A tyrosine on an exposed strand, offering both its ring and its backbone, marked the centre of the binding site on the target, a thioesterase from Pseudomonadota.

Target sequence: MVWDYPQPFARAVKPQESDIDGLNHTNNAVYVRWCEEVAWGHSEALGLSLADYHRLDRAMAIRRGEYDYVLPTLLGESLTLATWLFASDGKLTMDRRFQLIRDSDGATVLRGRWDLVCIELSSGRARRMPPEFCDIYLPAVVSSASLSTE

Starting minibinder, 89 residues: MKELRISEIAEVLKRAKREYERAGDRESAEKLDRFIRALEENPDSPLVMSLSPRGTLTYDFGENYALRLAFQQSSDLVMDAILKEFRRR

Co-folded model of the target and the binder:
């Protein structure tokens, strides 16, 4: 199993009958839902939950998303979905990446990317990350840690 | 490259909403309706949803954060409808 980046946050996922489209493949929208779920799981494991977002009146919101549908998946396949905080400008933006691997052969079946911006929830306006986001998210950024050790 | 701009996105979602209504799935229809209303309230949004020949799906809200927030409430339903439309074309 070959991940694009070090230190993945990973969860097992498996297509269920309700996830399958009329062509016997996992509906492409299901991958979007899985990415959203694993991103919340990662944030919670790092120490920031939806309750914290509301208390702080801040969120990392998706400005732009991309999904590369590399291979289809089938009912009951065992898959592993990984996510990373790949990069940040340290104050406003973050780049979150995803990679979905099929367990049986190690093939990458999907890649995803979110360009995130910190917003004030009450106004919807872009606003600098609070210290809590910086203290929790920035140490988890994998490209910055990799680049800084060189 | 296949692209849908805001008026085309709204049209696709209205069709999907009607399908949910016919199937008796009022909850899904209502979720789509809320995003459709957000689109109609933001006609000048630069929102584009696109699918490349290689199969890369992209969506970009620009700086319209109200649409971005509304999208997150129904993202799976919206993406299902949009991907089905790209397949049809």
């Amino acid at each position: 199993m070959v991940w694009d980046y070090p230190q993945p946050f990973a969860r097992a996922v498996k297509p269920q009958e309700s996830d399958i489209d009329g062509l016997n493949h996992t509906n492409n929208a299901v991958y979007v839902r899985w990415c959203e779920e694993v991103a919340w799981g990662h944030s919670e494991a790092l120490g920031l939950s939806l309750a914290d977002y509301h208390r702080l009146d801040r969120a990392m919101a998706i400005r732009r998303g991309e999904y590369d549908y590399v291979l289809p998946t089938l009912l009951g396949e065992s898959l592993t979905l990984a996510t990373w905080l790949f990069a940040s400008d340290g104050k406003l933006t973050m780049d979150r990446r995803f990679q979905l691997i099929r367990d049986s052969d190690g093939a990458t079946v999907l890649r995803g990317r979110w360009d995130l911006v910190c917003i004030e929830l009450s106004s919807g306006r872009a606003r600098r990350m609070p210290p809590e986001f910086c203290d929790i998210y920035l140490p988890a950024v994998v490209s910055s840690a990799s680049l800084s050790t060189e | 490259m296949k692209e849908l701009r805001i008026s085309e996105i709204a049209e696709v979602l209205k069709r999907a909403k009607r399908e949910y209504e016919r199937a008796g799935d009022r909850e899904s229809a209502e979720k789509l309706d809320r995003f459709i209303r957000a689109l109609e309230e933001n006609p000048d949004s630069p929102l584009v949803m696109s699918l490349s020949p290689r199969g890369t799906l992209t969506y970009d809200f620009g700086e319209n954060y109200a649409l971005r927030l509304a999208f997150q409430q129904s993202s799976d339903l919206v993406m299902d409808a949009i991907l089905k439309e790209f397949r049809r074309r």

All structures and outcomes below were computed, and none was confirmed by experiment. At the start, the binder's third strand paired with the target strand carrying Tyr67. Its third helix lay against target Val117 and Ile119, and its fourth ran along the target's Asn27 to Glu36 segment. Each step mutated the incumbent, the best binder so far, and mutations were carried forward only where stated.

Step 1 put tyrosine in place of Thr56, which hydrogen-bonded to target Asp68, and glutamate in place of Asp60, which rested on target Arg64. Predicted affinity was flat. The tyrosine hydrogen-bonded to target Glu66, and the glutamate formed salt bridges with target Arg63 and Arg64. Competition from water may have limited the value of these polar contacts.

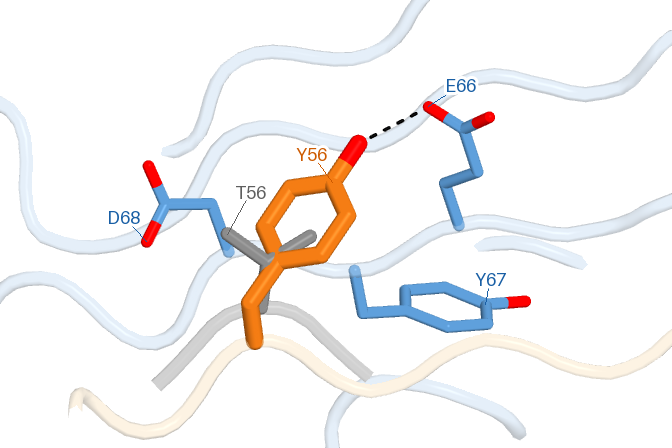
Tyrosine (orange, new) in place of binder Thr56 (gray, old), with target Glu66, Tyr67 and Asp68 in blue. Dashes in these pictures mark polar contacts in a single prediction; the discussion ignores those that don't recur across predictions.

Step 2 placed serine in place of Thr58, which touched target Arg64 and Glu66. Carrying it, the binder was unchanged in predicted binding relative to the incumbent. Serine kept only the Glu66 contact, suggesting that the threonine methyl group added little.

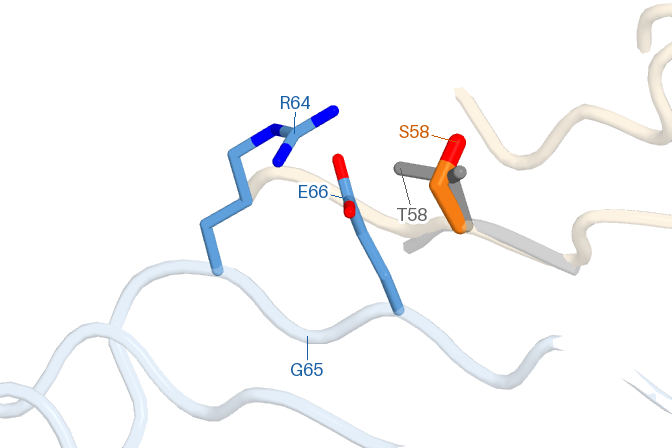
Serine in place of binder Thr58, beside target Arg64, Gly65 and Glu66.

Step 3 introduced arginine in place of Tyr59, which lay against target Ile62, Gly65 and Tyr67 and hydrogen-bonded to the last two. For this variant, binding was expected to be far weaker than the incumbent's. No reliable binding geometry emerged, probably because a flexible, charged chain could not replace a ring in this largely nonpolar niche.

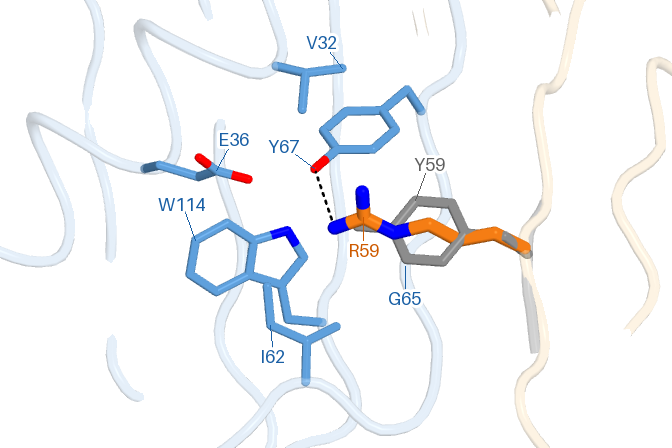
Arginine in place of binder Tyr59, among target Ile62, Gly65, Tyr67 and Trp114.

Step 4 combined glutamate in place of Phe61, phenylalanine in place of Tyr65 and glutamate in place of Arg87. Phe61 shared a backbone hydrogen bond with target Arg63, Tyr65 covered target Val117, Ile119, Gly124 and Ala126, and Arg87 grazed target Asp21 and Asn28. Predicted affinity went down. The backbone bond survived, while the new phenylalanine met target Arg63 and Val117 and binder Tyr59 lost its packing against target Tyr67. This step alone could not assign the loss to any one mutation.

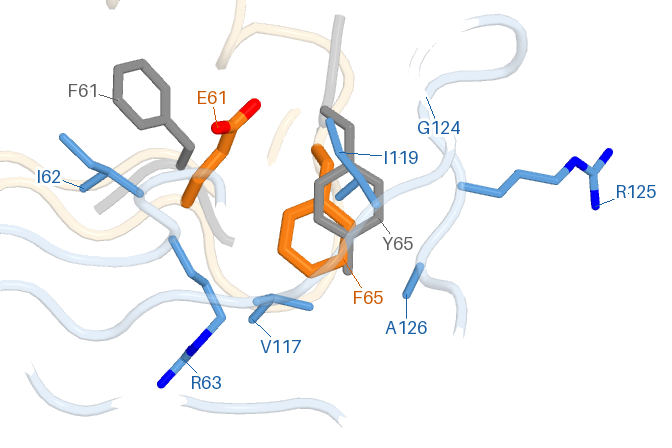
Phenylalanine in place of binder Tyr65 and glutamate in place of Phe61, near target Arg63, Val117 and Ile119.

Step 5 tested glutamate in place of Leu57, which paired with the backbone of target Tyr67 and touched target Tyr69, and arginine in place of Asp80, which hydrogen-bonded to target Asn27. With both, the binder matched the incumbent in modelled binding. Glutamate kept the pairing and hydrogen-bonded to target Tyr69, while arginine settled on target Ala29, so new contacts may have offset those lost.

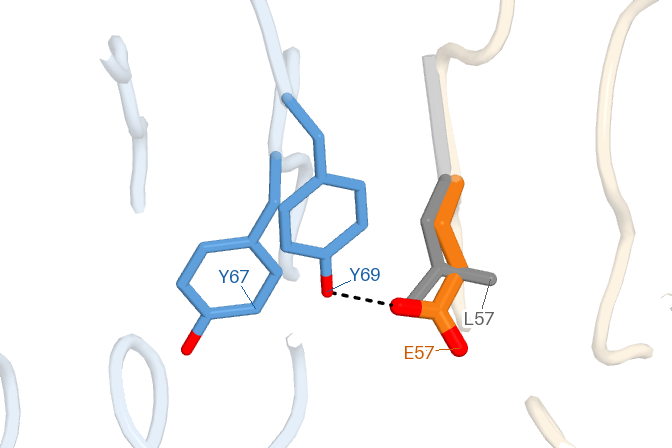
Glutamate in place of binder Leu57, beside target Tyr67 and Tyr69.

Step 6 isolated phenylalanine in place of Tyr65, the helical residue over target Val117, Ile119, Gly124 and Ala126. Binding was expected to be on par with the incumbent's. The ring contacted target Arg63, Val117 and Ile119, and the hydroxyl appeared dispensable. The loss in step 4 therefore probably involved position 61, position 87 or the combination of mutations.

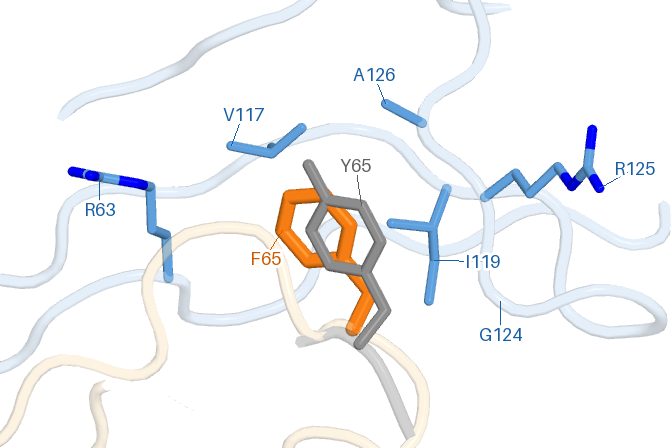
Phenylalanine in place of binder Tyr65, with target Arg63, Val117, Ile119 and Ala126.

Step 7 paired tyrosine in place of Leu57, next to target Tyr67 and Tyr69, with arginine in place of Tyr59, next to target Ile62, Gly65 and Tyr67. Predicted affinity fell sharply. The binder could not be placed with confidence, and the arginine, which had done the same alone, was the likely cause.

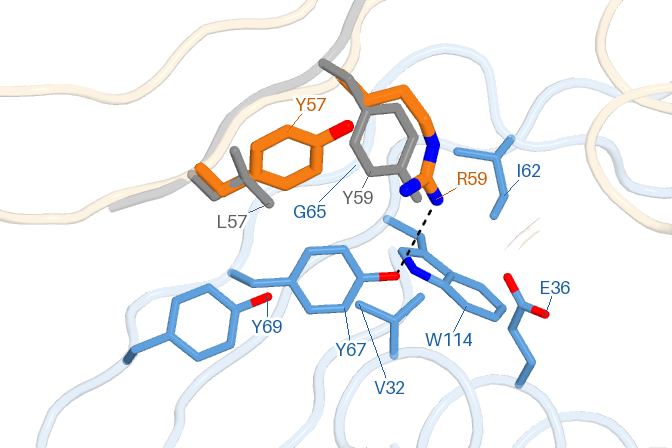
Arginine in place of binder Tyr59 and tyrosine in place of Leu57, near target Ile62, Tyr67 and Tyr69.

Step 8 put tyrosine in place of Met79, a fourth-helix residue resting on target Val32. Carrying it, the binder was impaired in predicted binding relative to the incumbent. The ring reached target Ala29 as well as Val32, but binder Leu57 lost contact with target Tyr69. A bulky, rigid group here may have disturbed the neighbouring packing.

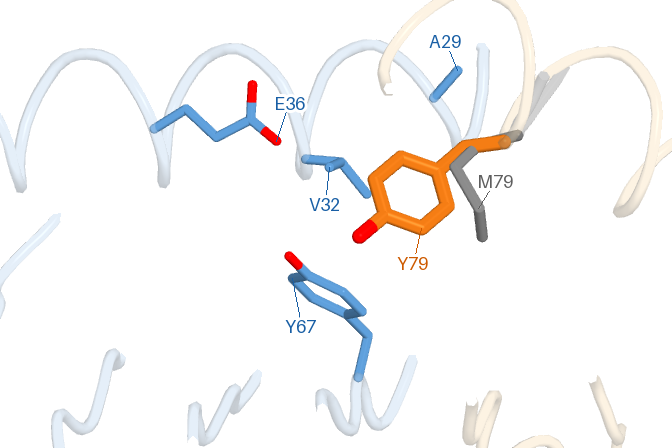
Tyrosine in place of binder Met79, facing target Ala29 and Val32.

Step 9 introduced glutamate in place of Asp76, which only brushed target Ala29 from the fourth helix. For this variant, binding was expected to be far stronger, and it became the incumbent. Glutamate lay against target Ala29 and Arg33 and formed a salt bridge with the latter, its extra methylene apparently supplying the necessary reach. Binder Gly55 also gained a backbone hydrogen bond with target Tyr69.

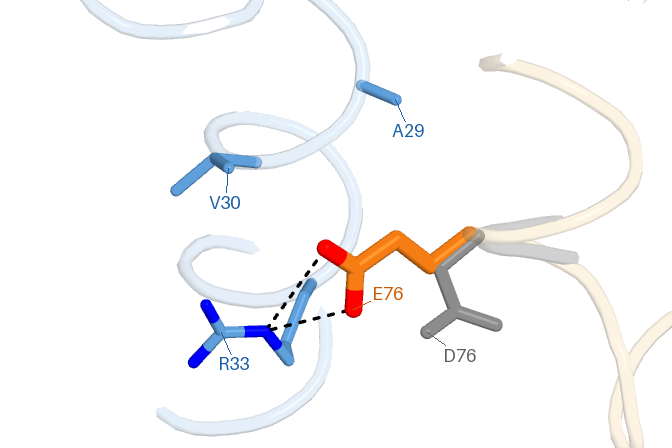
Glutamate in place of binder Asp76, with target Ala29, Val30 and Arg33.

Step 10 tested histidine in place of Arg68, which touched target Ile62, and leucine in place of Asp80, the partner of target Asn27. Computed affinity stayed level. Histidine contacted target Ala61 and Ile62 and hydrogen-bonded to the latter's backbone, while leucine met target Ala29. As in step 5, the bond to target Asn27 seemed replaceable.

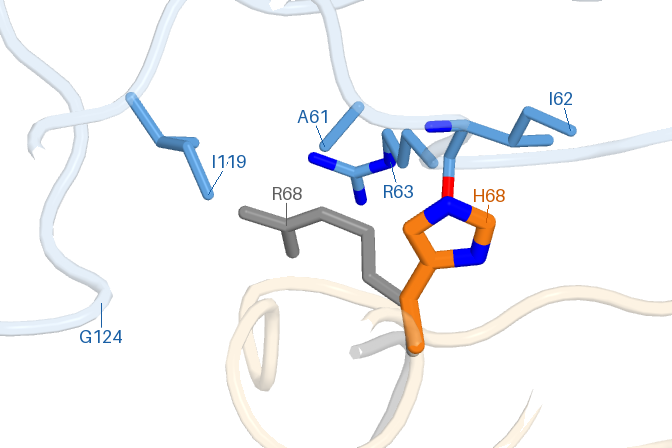
Histidine in place of binder Arg68, near target Ala61, Ile62 and Arg63.

Step 11 combined arginine in place of Glu76, which bridged to target Arg33, with valine in place of Met79, which touched target Ala29 and Val32. With these mutations, the binder was greatly impaired in predicted binding. Valine kept the methionine's partners, but the arginine, lying on target Ala29 and Val30, brought a positive charge close to target Arg33. Exchanging attraction for repulsion was the likeliest explanation.

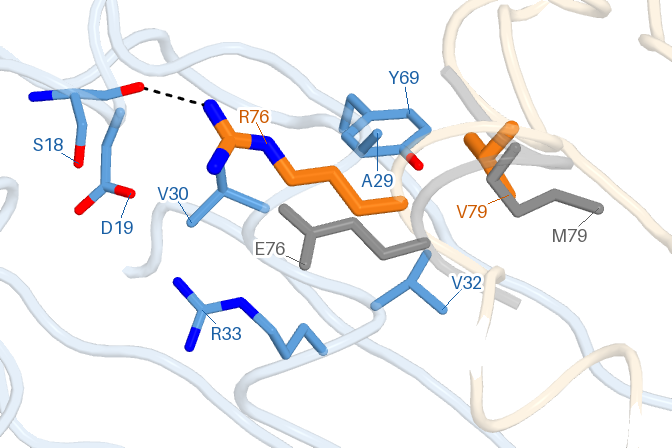
Arginine in place of binder Glu76 and valine in place of Met79, with target Ala29, Val32 and Arg33.

Step 12 put tyrosine in place of Thr56, which contacted target Glu66 and Asp68, and lysine in place of Arg87, which had no lasting partner. Binding was expected to equal the incumbent's. Tyrosine again hydrogen-bonded to target Glu66, and lysine formed a salt bridge with target Asp21, perhaps too peripheral to matter.

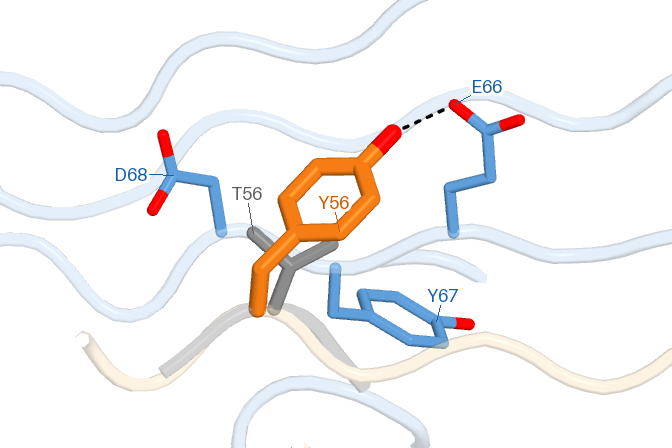
Tyrosine in place of binder Thr56, beside target Glu66 and Asp68.

Step 13 brought histidine in place of Glu76, glycine in place of Met79 and glutamate in place of Leu83. On the target, these had respectively engaged Ala29 and Arg33, Ala29 and Val32, and Asn28 and Tyr69. Predicted affinity dropped steeply. The arrangement of the complex became uncertain, plausibly because the fourth helix lost its salt bridge and nonpolar packing together, although the individual effects were not separable.

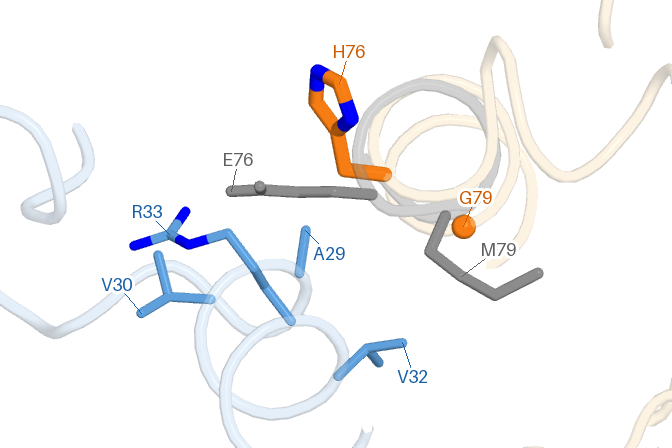
Histidine in place of binder Glu76 and glycine in place of Met79, near target Ala29, Val32 and Arg33.

Step 14 tested asparagine in place of Thr56, beside target Glu66 and Asp68, and tyrosine in place of Leu69, which skimmed target Leu121. Carrying both, the binder was unchanged in modelled binding. Asparagine hydrogen-bonded to target Glu66 and the new ring leaned on target Leu121, suggesting that both positions had room for alternatives.

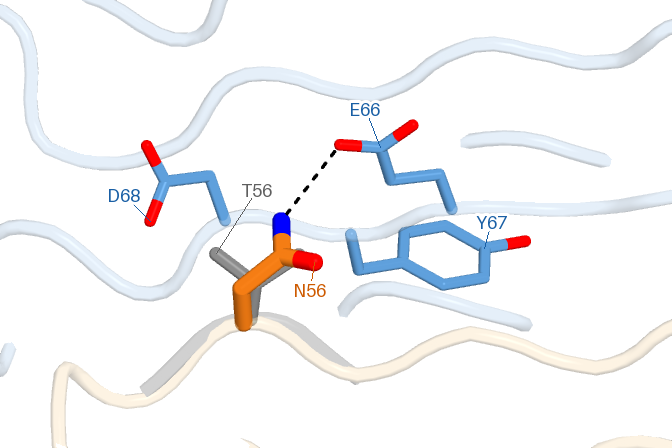
Asparagine in place of binder Thr56, with target Glu66, Tyr67 and Asp68.

Step 15 introduced valine in place of Met79, which lay on target Ala29 and Val32, and valine in place of Ile82, which made no persistent target contact. For this variant, binding was expected to be stronger, and it became the incumbent. Binder Val79 kept the same partners and Val82 gained none, so the contacts did not explain the gain. Smaller side chains may have let the helix seat better, but neither mutation was tested alone.

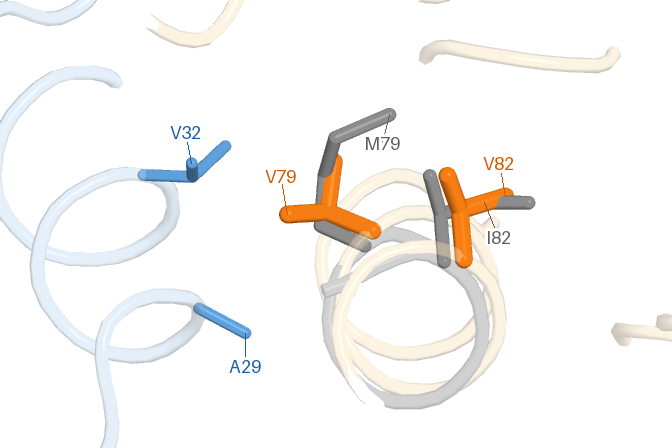
Valines in place of binder Met79 and Ile82, with target Ala29 and Val32.

Step 16 put tyrosine in place of Leu57, which paired with target Tyr67 and touched target Tyr69. Predicted affinity held steady. Both contacts persisted, as might be expected where pairing runs through the backbone. This supported the arginine at position 59 as the source of the loss in step 7.

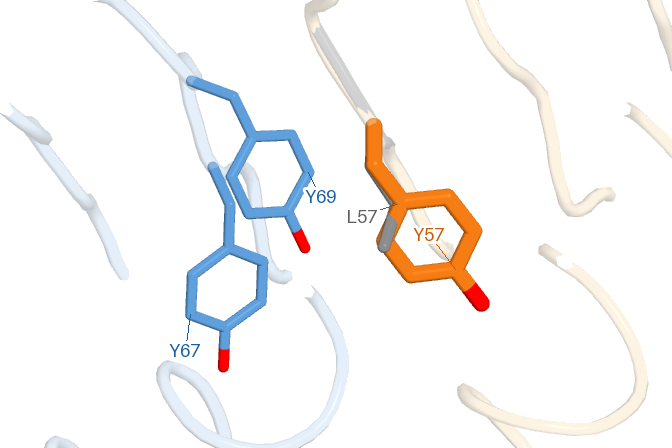
Tyrosine in place of binder Leu57, beside target Tyr67 and Tyr69.

Step 17 combined glutamate in place of Asp60, then salt-bridged to target Arg64, with lysine in place of Leu69, then against target Ile119 and Leu121. With this pair, the binder equalled the incumbent in computed binding. Glutamate bridged to target Arg63 and Arg64, whereas lysine found no stable partner. Either both effects were small or they cancelled.

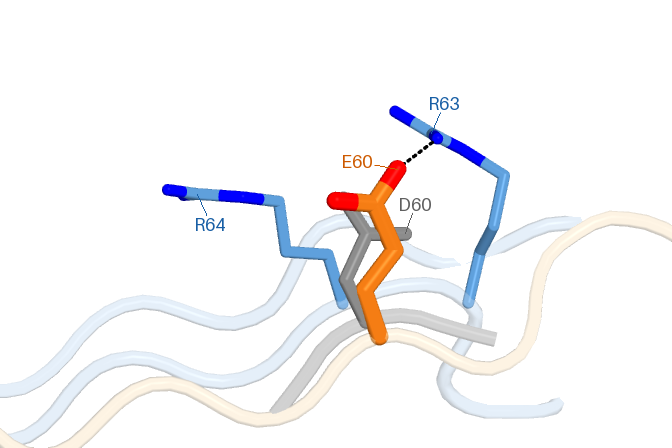
Glutamate in place of binder Asp60, facing target Arg63 and Arg64.

Step 18 brought glutamate in place of Asp33, phenylalanine in place of Leu47 and alanine in place of Arg68. Of these binder residues, only Arg68 consistently touched the target, at Ala61 and Ile62. Binding was expected to be stronger than the incumbent's, and all three mutations were carried forward. Alanine scarcely reached target Ile62 and the other two stayed out of contact, but binder Tyr59 regained packing with target Ile62, as did binder Leu83 with target Tyr69. Removing a positive charge near target Arg63 may have helped, as may adjustments within the binder, but no mutation could be credited separately.

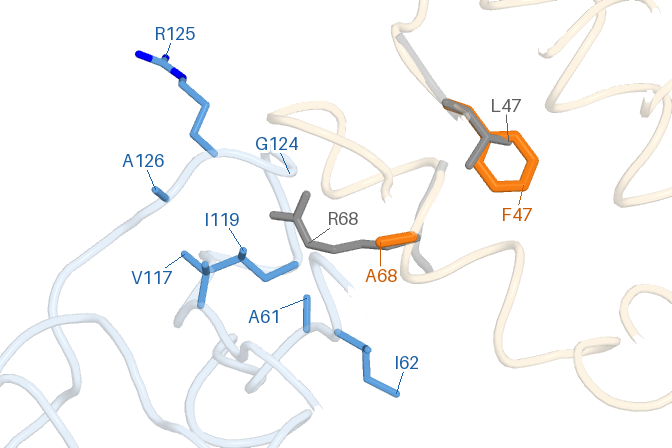
Alanine in place of binder Arg68 and phenylalanine in place of Leu47, with target Ala61, Ile62 and Ile119.

Step 19 tested methionine in place of Leu57, still paired with target Tyr67 and resting on target Tyr69. Predicted affinity was flat. Methionine preserved the backbone bond and shifted its packing to target Tyr67, again suggesting a position tolerant of different side chains.

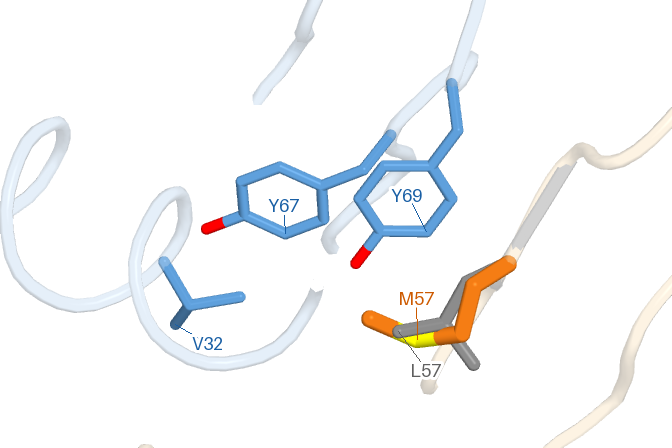
Methionine in place of binder Leu57, near target Val32, Tyr67 and Tyr69.

The best design overall came from step 18 and differed from the start by carrying Glu33, Phe47, Ala68, Glu76, Val79 and Val82. Its interface was modelled with confidence, and its predicted binding was far stronger than that of the starting design.

Final sequence: MKELRISEIAEVLKRAKREYERAGDRESAEKLERFIRALEENPDSPFVMSLSPRGTLTYDFGENYALALAFQQSSELVVDAVLKEFRRR

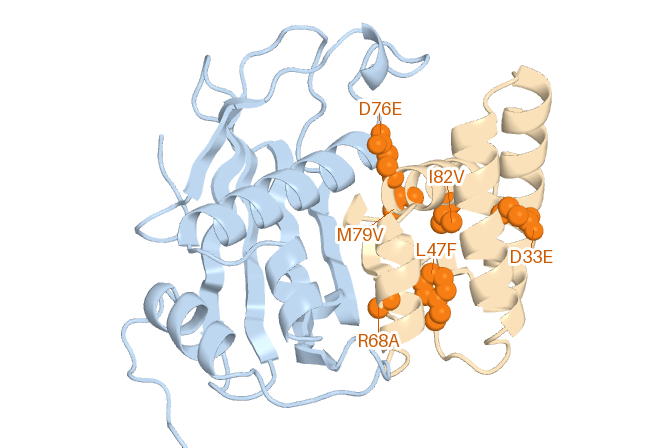
The final complex, with the target in pale blue, the binder in pale orange and side chains that differ from the start as orange spheres.

The predictions favored a binder whose residues 55 to 61 paired, backbone to backbone, with target Tyr69, Tyr67, Gly65 and Arg63, with a tyrosine at position 59 set against target Ile62, Gly65 and Tyr67. On the fourth helix, they favored glutamate at 76, long enough to reach target Arg33, and a modest nonpolar side chain at 79 over target Ala29 and Val32, with Leu83 retained against target Asn28 and Tyr69. On the third helix, either tyrosine or phenylalanine at 65 served to cover target Val117 and Ile119. Valine at 79 and alanine at 68 were favored only as tested, alongside their companion mutations. Binder positions 56, 57, 58, 60, 69 and 80 tolerated substitution, and added polar contacts there brought no evident gain. The predictions argued against arginine at 59, a positive charge facing target Arg33, a bulky ring at 79, the combination that placed glutamates at 61 and 87, and stripping the fourth helix of its salt bridge and nonpolar contacts together.